The target is 5-hydroxyisourate hydrolase from Mergibacter septicus, an enzyme of uric acid breakdown. The site combines an early stretch of its chain with the strands and tail at the C terminus, and the binder is a 93-residue minibinder. All structures and outcomes here are computed, with binding predicted from how a model scores the interface.

Target sequence: MPHLSTHILDLNLGKPAVNVKVELYQQQHDQGWLQLDQQLTNGEGRINRFNLSVPASLKSTLTHCYKLRFYSGEYYSPQFSFYPYIDILFQLDPTQSDYHIPLTLSPFGYSTYRGC

Starting binder: SIFAGVQAPPDQSERDGDHLVIRMPGRNPEGNLVKINLEMRLEGSVLRAEITAEGYPPEAADRVREHYRDMPRSVAKHSDGVSVEISARRIPN

Predicted starting complex, target first:
Amino acid sequence: MPHLSTHILDLNLGKPAVNVKVELYQQQHDQGWLQLDQQLTNGEGRINRFNLSVPASLKSTLTHCYKLRFYSGEYYSPQFSFYPYIDILFQLDPTQSDYHIPLTLSPFGYSTYRGC
Amino acid sequence: SIFAGVQAPPDQSERDGDHLVIRMPGRNPEGNLVKINLEMRLEGSVLRAEITAEGYPPEAADRVREHYRDMPRSVAKHSDGVSVEISARRIPN
């Protein structure tokens, strides 16, 4: 089972973004989404390992497509921000062991990539 | 494209096959402008990256530059036979 992690930088502060809610979803064959996990970034702006576990009865209904939903709007509240949340879609190769998806975040922008 | 895994809004990025630019403006709590610029260009087998962090205090600029150094390193590592050269600067406010 792959390790999935993230790290969020708050662009305005030049500091880690602490206590950002992030949800992990896996796509179903019918294009629906199953929520697998929900965590807050820690004091270093990190979620070190998401829970990717699913009940065995559901595994055949799922694809290798995932998304992370970053609740950036709540993080900046009450400051106005353009994105109420940011969804990043990606596929996991089950033969790979580690995935890191960092995010740079501002009220009006973001950037992301596959990290190491 | 070597940059396929990199995402940013179109109004904050410019890209073609071998070249990617990301410019992210922001404001600190005092209302002063901050900005990160990242430019990456693949030239042969070398990914050249230039990072600037504008308007941050020294410690914040260090964190911003280190965070953004990881992007070109990761892009190169996920690409067979590509090495990376990074230049990173702070521009005081």

The binder's first helix runs from target G14, past L9 and T104, to the Y113–C116 tail. Its N-terminal loop follows target F108–Y113, and its sheet covers target L11. Replacements are always in the binder, and each mutant is compared with the parent, the best design so far.

V6M+R63Y changes a valine resting on target Y113 and an arginine hydrogen-bonded to the target's G14 backbone. Predicted binding is essentially unchanged, so the parent stays. M6 keeps the Y113 contact, while Y63 bonds to target H7 and lies against L9, K15 and P16. Hydrogen bonds lost elsewhere may offset these gains.

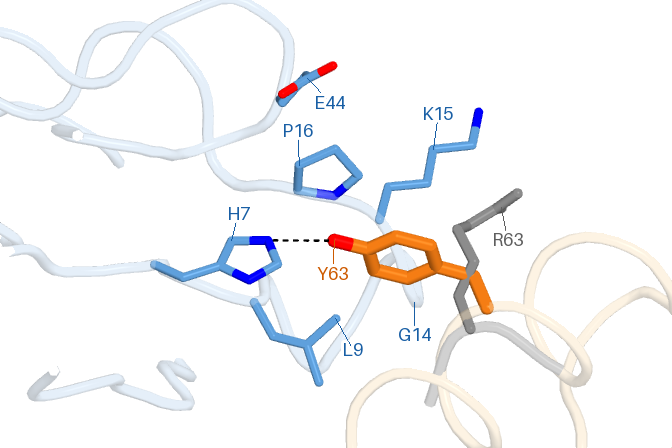
R63Y near target H7, L9, G14, K15 and P16, with the old side chain gray, the new one orange and target residues blue. Only one of the repeated predictions is pictured each time, with dashes for its possible hydrogen bonds; the text goes by what most predictions agree on, which may be fewer bonds.

In Q12T+V64N+H78D, the original residues bond to the target's F108 backbone, cover G14, and engage R114 and G115, respectively. The mutant is far inferior by the score, and the model cannot place it reliably. Polar asparagine may suit the close fit over G14 poorly, but any of the three could be responsible.

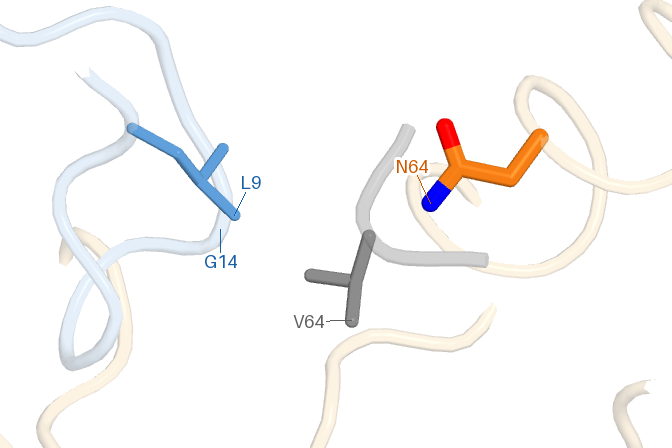
V64N overlaid on the parent's pose, beside target L9 and G14.

Q12K+V64T revisits the residues at target F108 and G14. It is predicted to weaken binding. K12 only grazes F108, and T64 shifts to target L9. Losing the hydrogen bond from position 12 is one plausible cost.

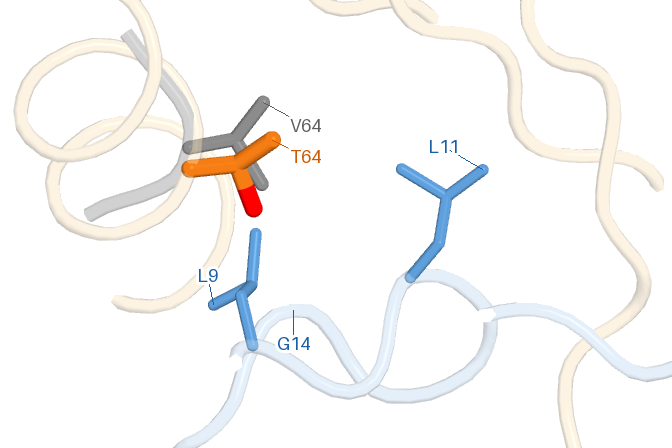
V64T with target L9, L11 and G14.

Y56L+A60L+V64Y alters three residues around target G14, of which Y56 also bonds to the L11 backbone. Predicted binding weakens sharply. Neither leucine holds a contact, though Y64 reaches the backbones of target L11 and G14. Moving the tyrosine apparently fails to reproduce the original fit, and contacts with the distant tail also suffer.

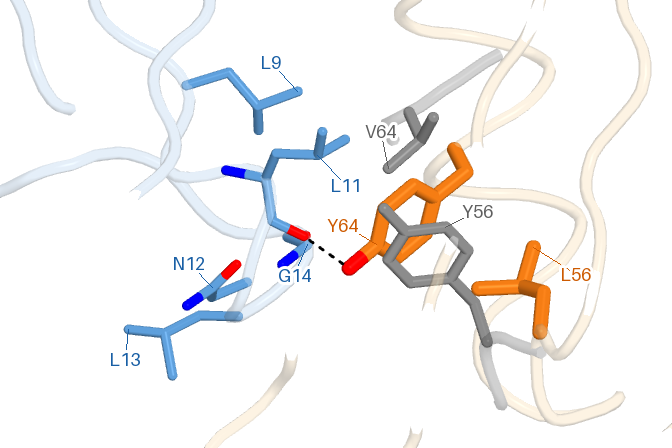
V64Y and Y56L facing target L9 and L11–G14.

V6F+G26Y+H67Y puts aromatics in place of the valine on target Y113, a glycine skimming L11 and N12, and a histidine that touches L9 and bonds to T104. The result is inferior by the score. F6 moves to target S111, and both tyrosines gain backbone hydrogen bonds, but binder R27 and P29 lose their hold on target N12 and L13. The added bulk may displace that edge of the interface.

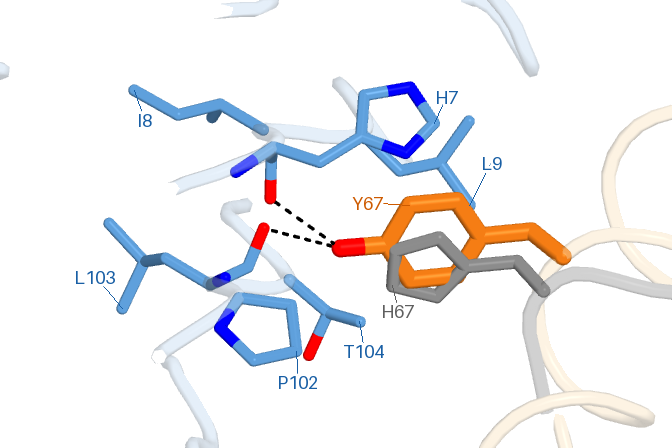
H67Y among target H7–L9 and P102–T104.

Y56Q+Y68R removes two tyrosines, one bonded to the target's L11 backbone and the other to T104 and S111. Binding is predicted to weaken greatly, and no dependable pose emerges. Flexible polar chains probably substitute poorly for rings that both pack and hydrogen-bond.

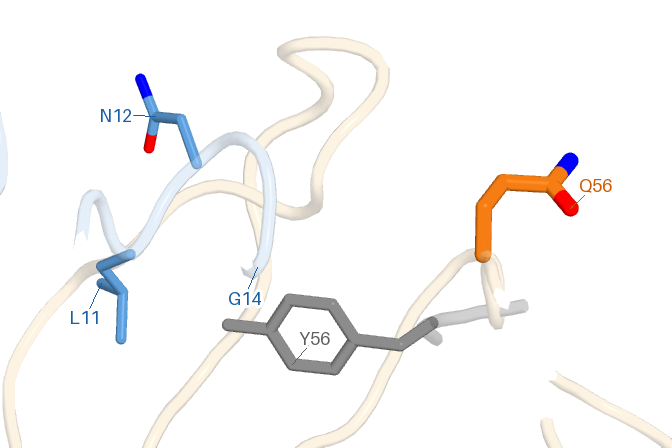
Y56Q superimposed on the parent's pose, near target L11, N12 and G14.

G5N+P9L+M71H replaces a glycine brushing the target's tail, a proline against Y110 and a methionine against Y113. By the score it is far inferior, with an uncertain placement. Altered loop geometry or poorer packing on Y113 could explain this.

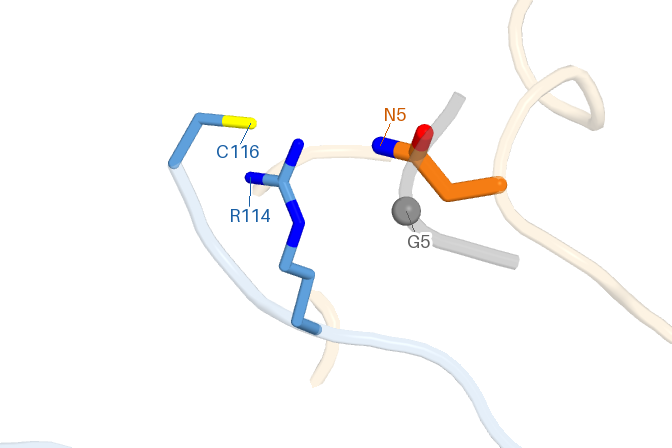
G5N with target R114 and C116.

Q12N+S13Q+M24Q changes the glutamine bonded to target F108, a serine with no stable contact, and a methionine lying against L11, T104 and Y110. This mutant is predicted to strengthen binding and becomes the parent. Binder N12 bonds to the target's Y110 backbone, while Q13 remains uninvolved. Q24 preserves methionine's packing and adds hydrogen bonds to target S111, though V6's packing on Y113 and Y68's bond to T104 are lost. An amide plausibly suits this mixed greasy and polar patch, but no replacement is tested alone.

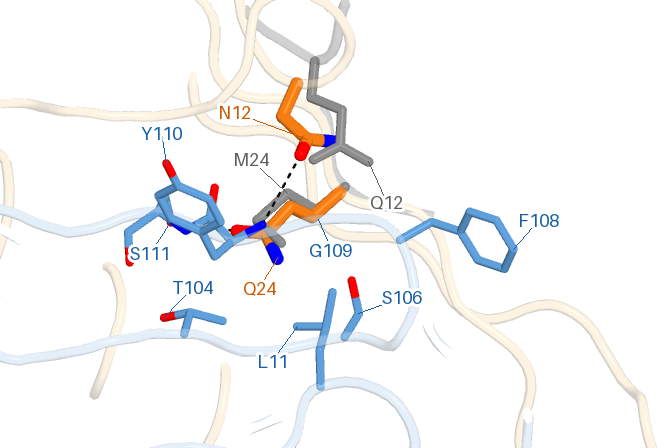
M24Q and Q12N with target L11, T104, S106 and F108–S111.

A8D+A60L enlarges two alanines, one on target S111 and one now just short of L13 and G14. The mutant proves far inferior by the score. L60 reaches target K15, but D8 makes no lasting contact, and its neighbors Q7 and P9 lose their backbone bond to target T112 and packing on Y110. A charge at this close approach may lift the loop away.

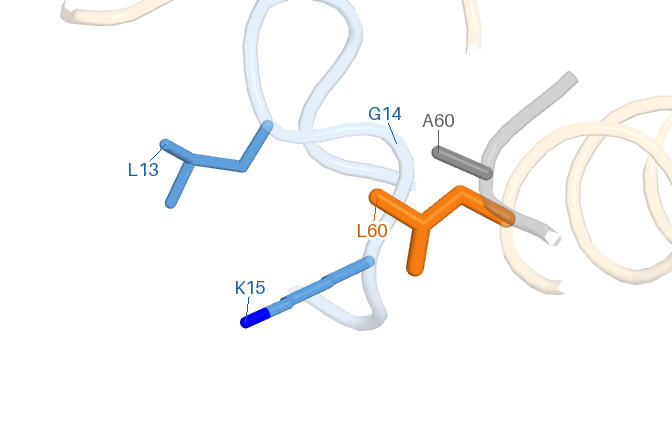
A60L beside target L13, G14 and K15.

In R27M+N28G+V64T, the old arginine bonds through its backbone to target N12, the asparagine grazes that residue, and the valine touches L9 and G14. The score hardly moves, and the parent is retained. M27 keeps the bond, which needs no particular side chain, G28 remains marginal, and T64 still meets L9.

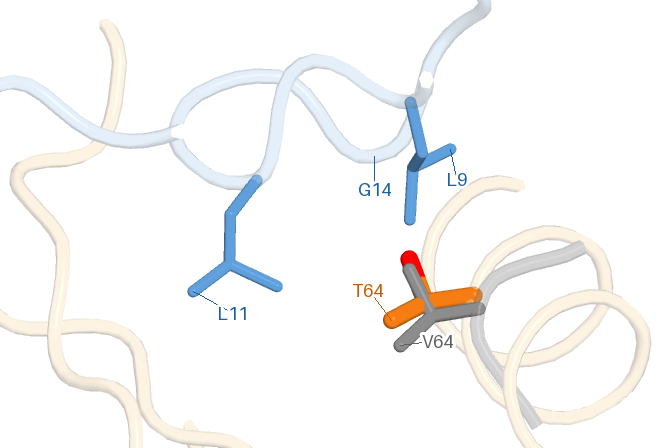
V64T alongside target L9, L11 and G14.

I36K+K77I swaps the chemistry of an isoleucine on target L11 and a lysine on C116. Much weaker binding is predicted, without a trustworthy pose. Burying a charge against leucine is a likely penalty, although K77I may contribute.

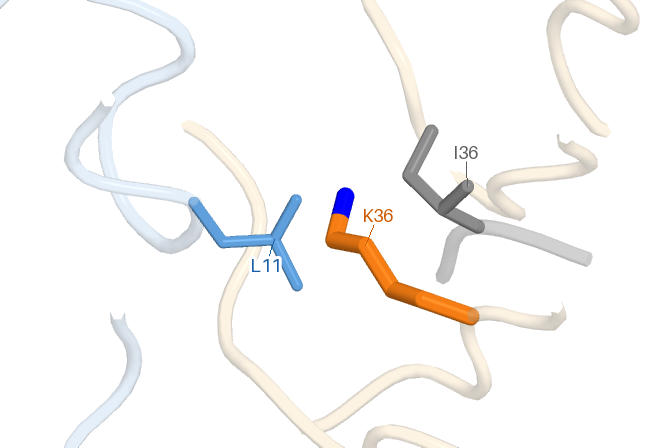
I36K laid onto the parent's pose, next to target L11.

Q7W+M71L changes the glutamine paired backbone to backbone with target T112 and the methionine on Y113. It comes out far inferior by the score. W7 keeps the pairing and covers target Y110 and S111, and L71 stays on Y113, adding a backbone bond. However, binder A8, P9 and N12 lose their contacts with Y110 and S111, suggesting that the indole crowds out its own loop.

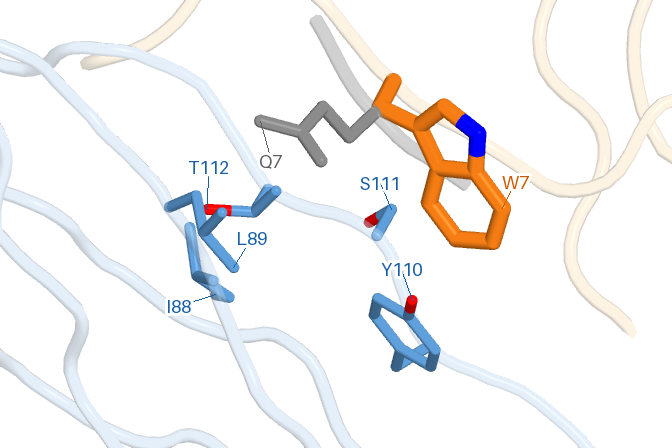
Q7W with target I88, L89 and Y110–T112.

R27A+A60K involves the backbone link to target N12 and the alanine near L13 and G14. Predicted binding weakens. A27 preserves the link, and K60 merely skims target L13–K15. The contacts offer little explanation, though repulsion from K15 is possible.

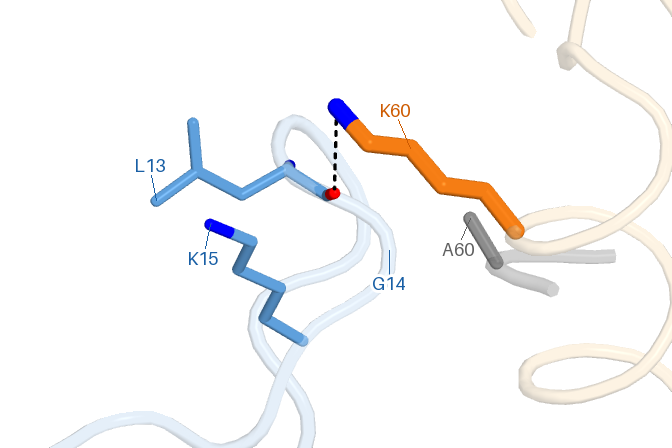
A60K near target L13, G14 and K15.

V6A+V64T alters one valine hovering near target T112 and Y113 and another on L9 and G14. This pair is predicted to weaken binding greatly. A6 settles on Y113, but T64 makes no consistent contact, and binder N12, S74 and H78 each lose an interaction. Since V64T also appears in a neutral mutant, its effect probably depends on the accompanying changes.

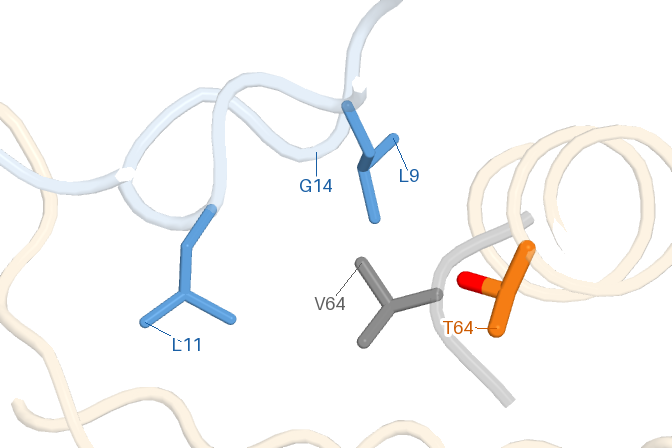
V64T and nearby target L9, L11 and G14.

I36V+V75I trims the isoleucine on target L11 and enlarges a helix valine with no regular target contact. The mutant is superior by the score and is carried forward. V36 still touches L11 and I75 stays off the target, while V64's contact with L9 and Y68's bond to S111 disappear. The contacts do not explain the gain, which might reflect packing within the binder.

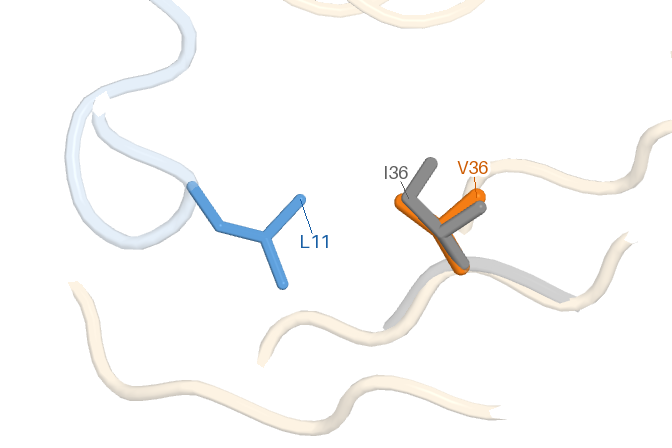
I36V against target L11.

G5Y+V6Q+P25Q replaces two residues at the fringe of the target's tail and a proline barely reaching L11 and S106. Binding is predicted to weaken. Y5 meets target R114, Q6 meets Y113, and Q25 bonds through its backbone to S106, but Q24 leaves L11. These peripheral gains may come at the expense of central packing.

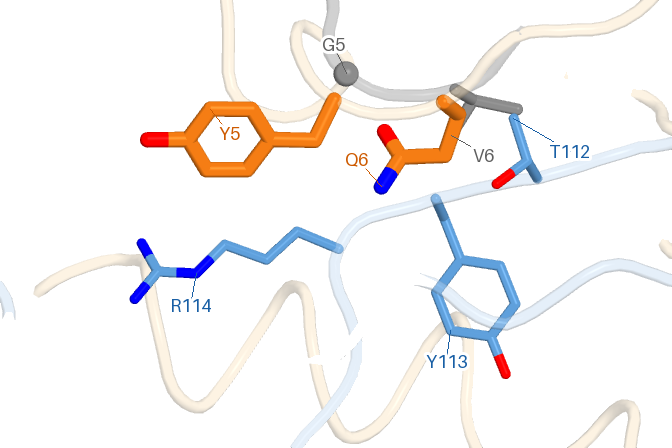
G5Y and V6Q with target T112, Y113 and R114.

The best design is therefore Q12N+S13Q+M24Q+I36V+V75I, far superior to the start by the score and with a confidently predicted interface.

Its sequence: SIFAGVQAPPDNQERDGDHLVIRQPGRNPEGNLVKVNLEMRLEGSVLRAEITAEGYPPEAADRVREHYRDMPRSIAKHSDGVSVEISARRIPN

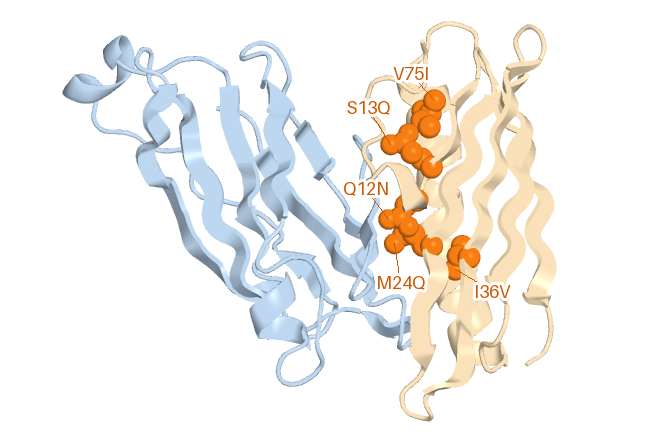
The final complex, with the target pale blue, the binder pale orange and side chains differing from the start as orange spheres.

The predictions favor a binder that surrounds target L11 with uncharged side chains: a small aliphatic at 36, a tyrosine at 56 that also bonds to the backbone, and a glutamine at 24 that both packs and hydrogen-bonds near T104 and S111. The binder's loop does best following target Y110–T112 closely, with Q7's backbone pairing, a small A8, P9 and a short amide at 12. Along the helix, the favored set keeps A60 and V64 compact near target G14, H67 on L9 and Y68 on T104, while D70, M71, S74, K77 and H78 hold the tail. Positions 27 and 63 look more tolerant.

The changes to avoid, judging from combined replacements, are charge at 8 or 36, bulk at 7 or 60, and loss of the tyrosines at 56 and 68. Extra contacts are generally not predicted to help when they displace existing ones.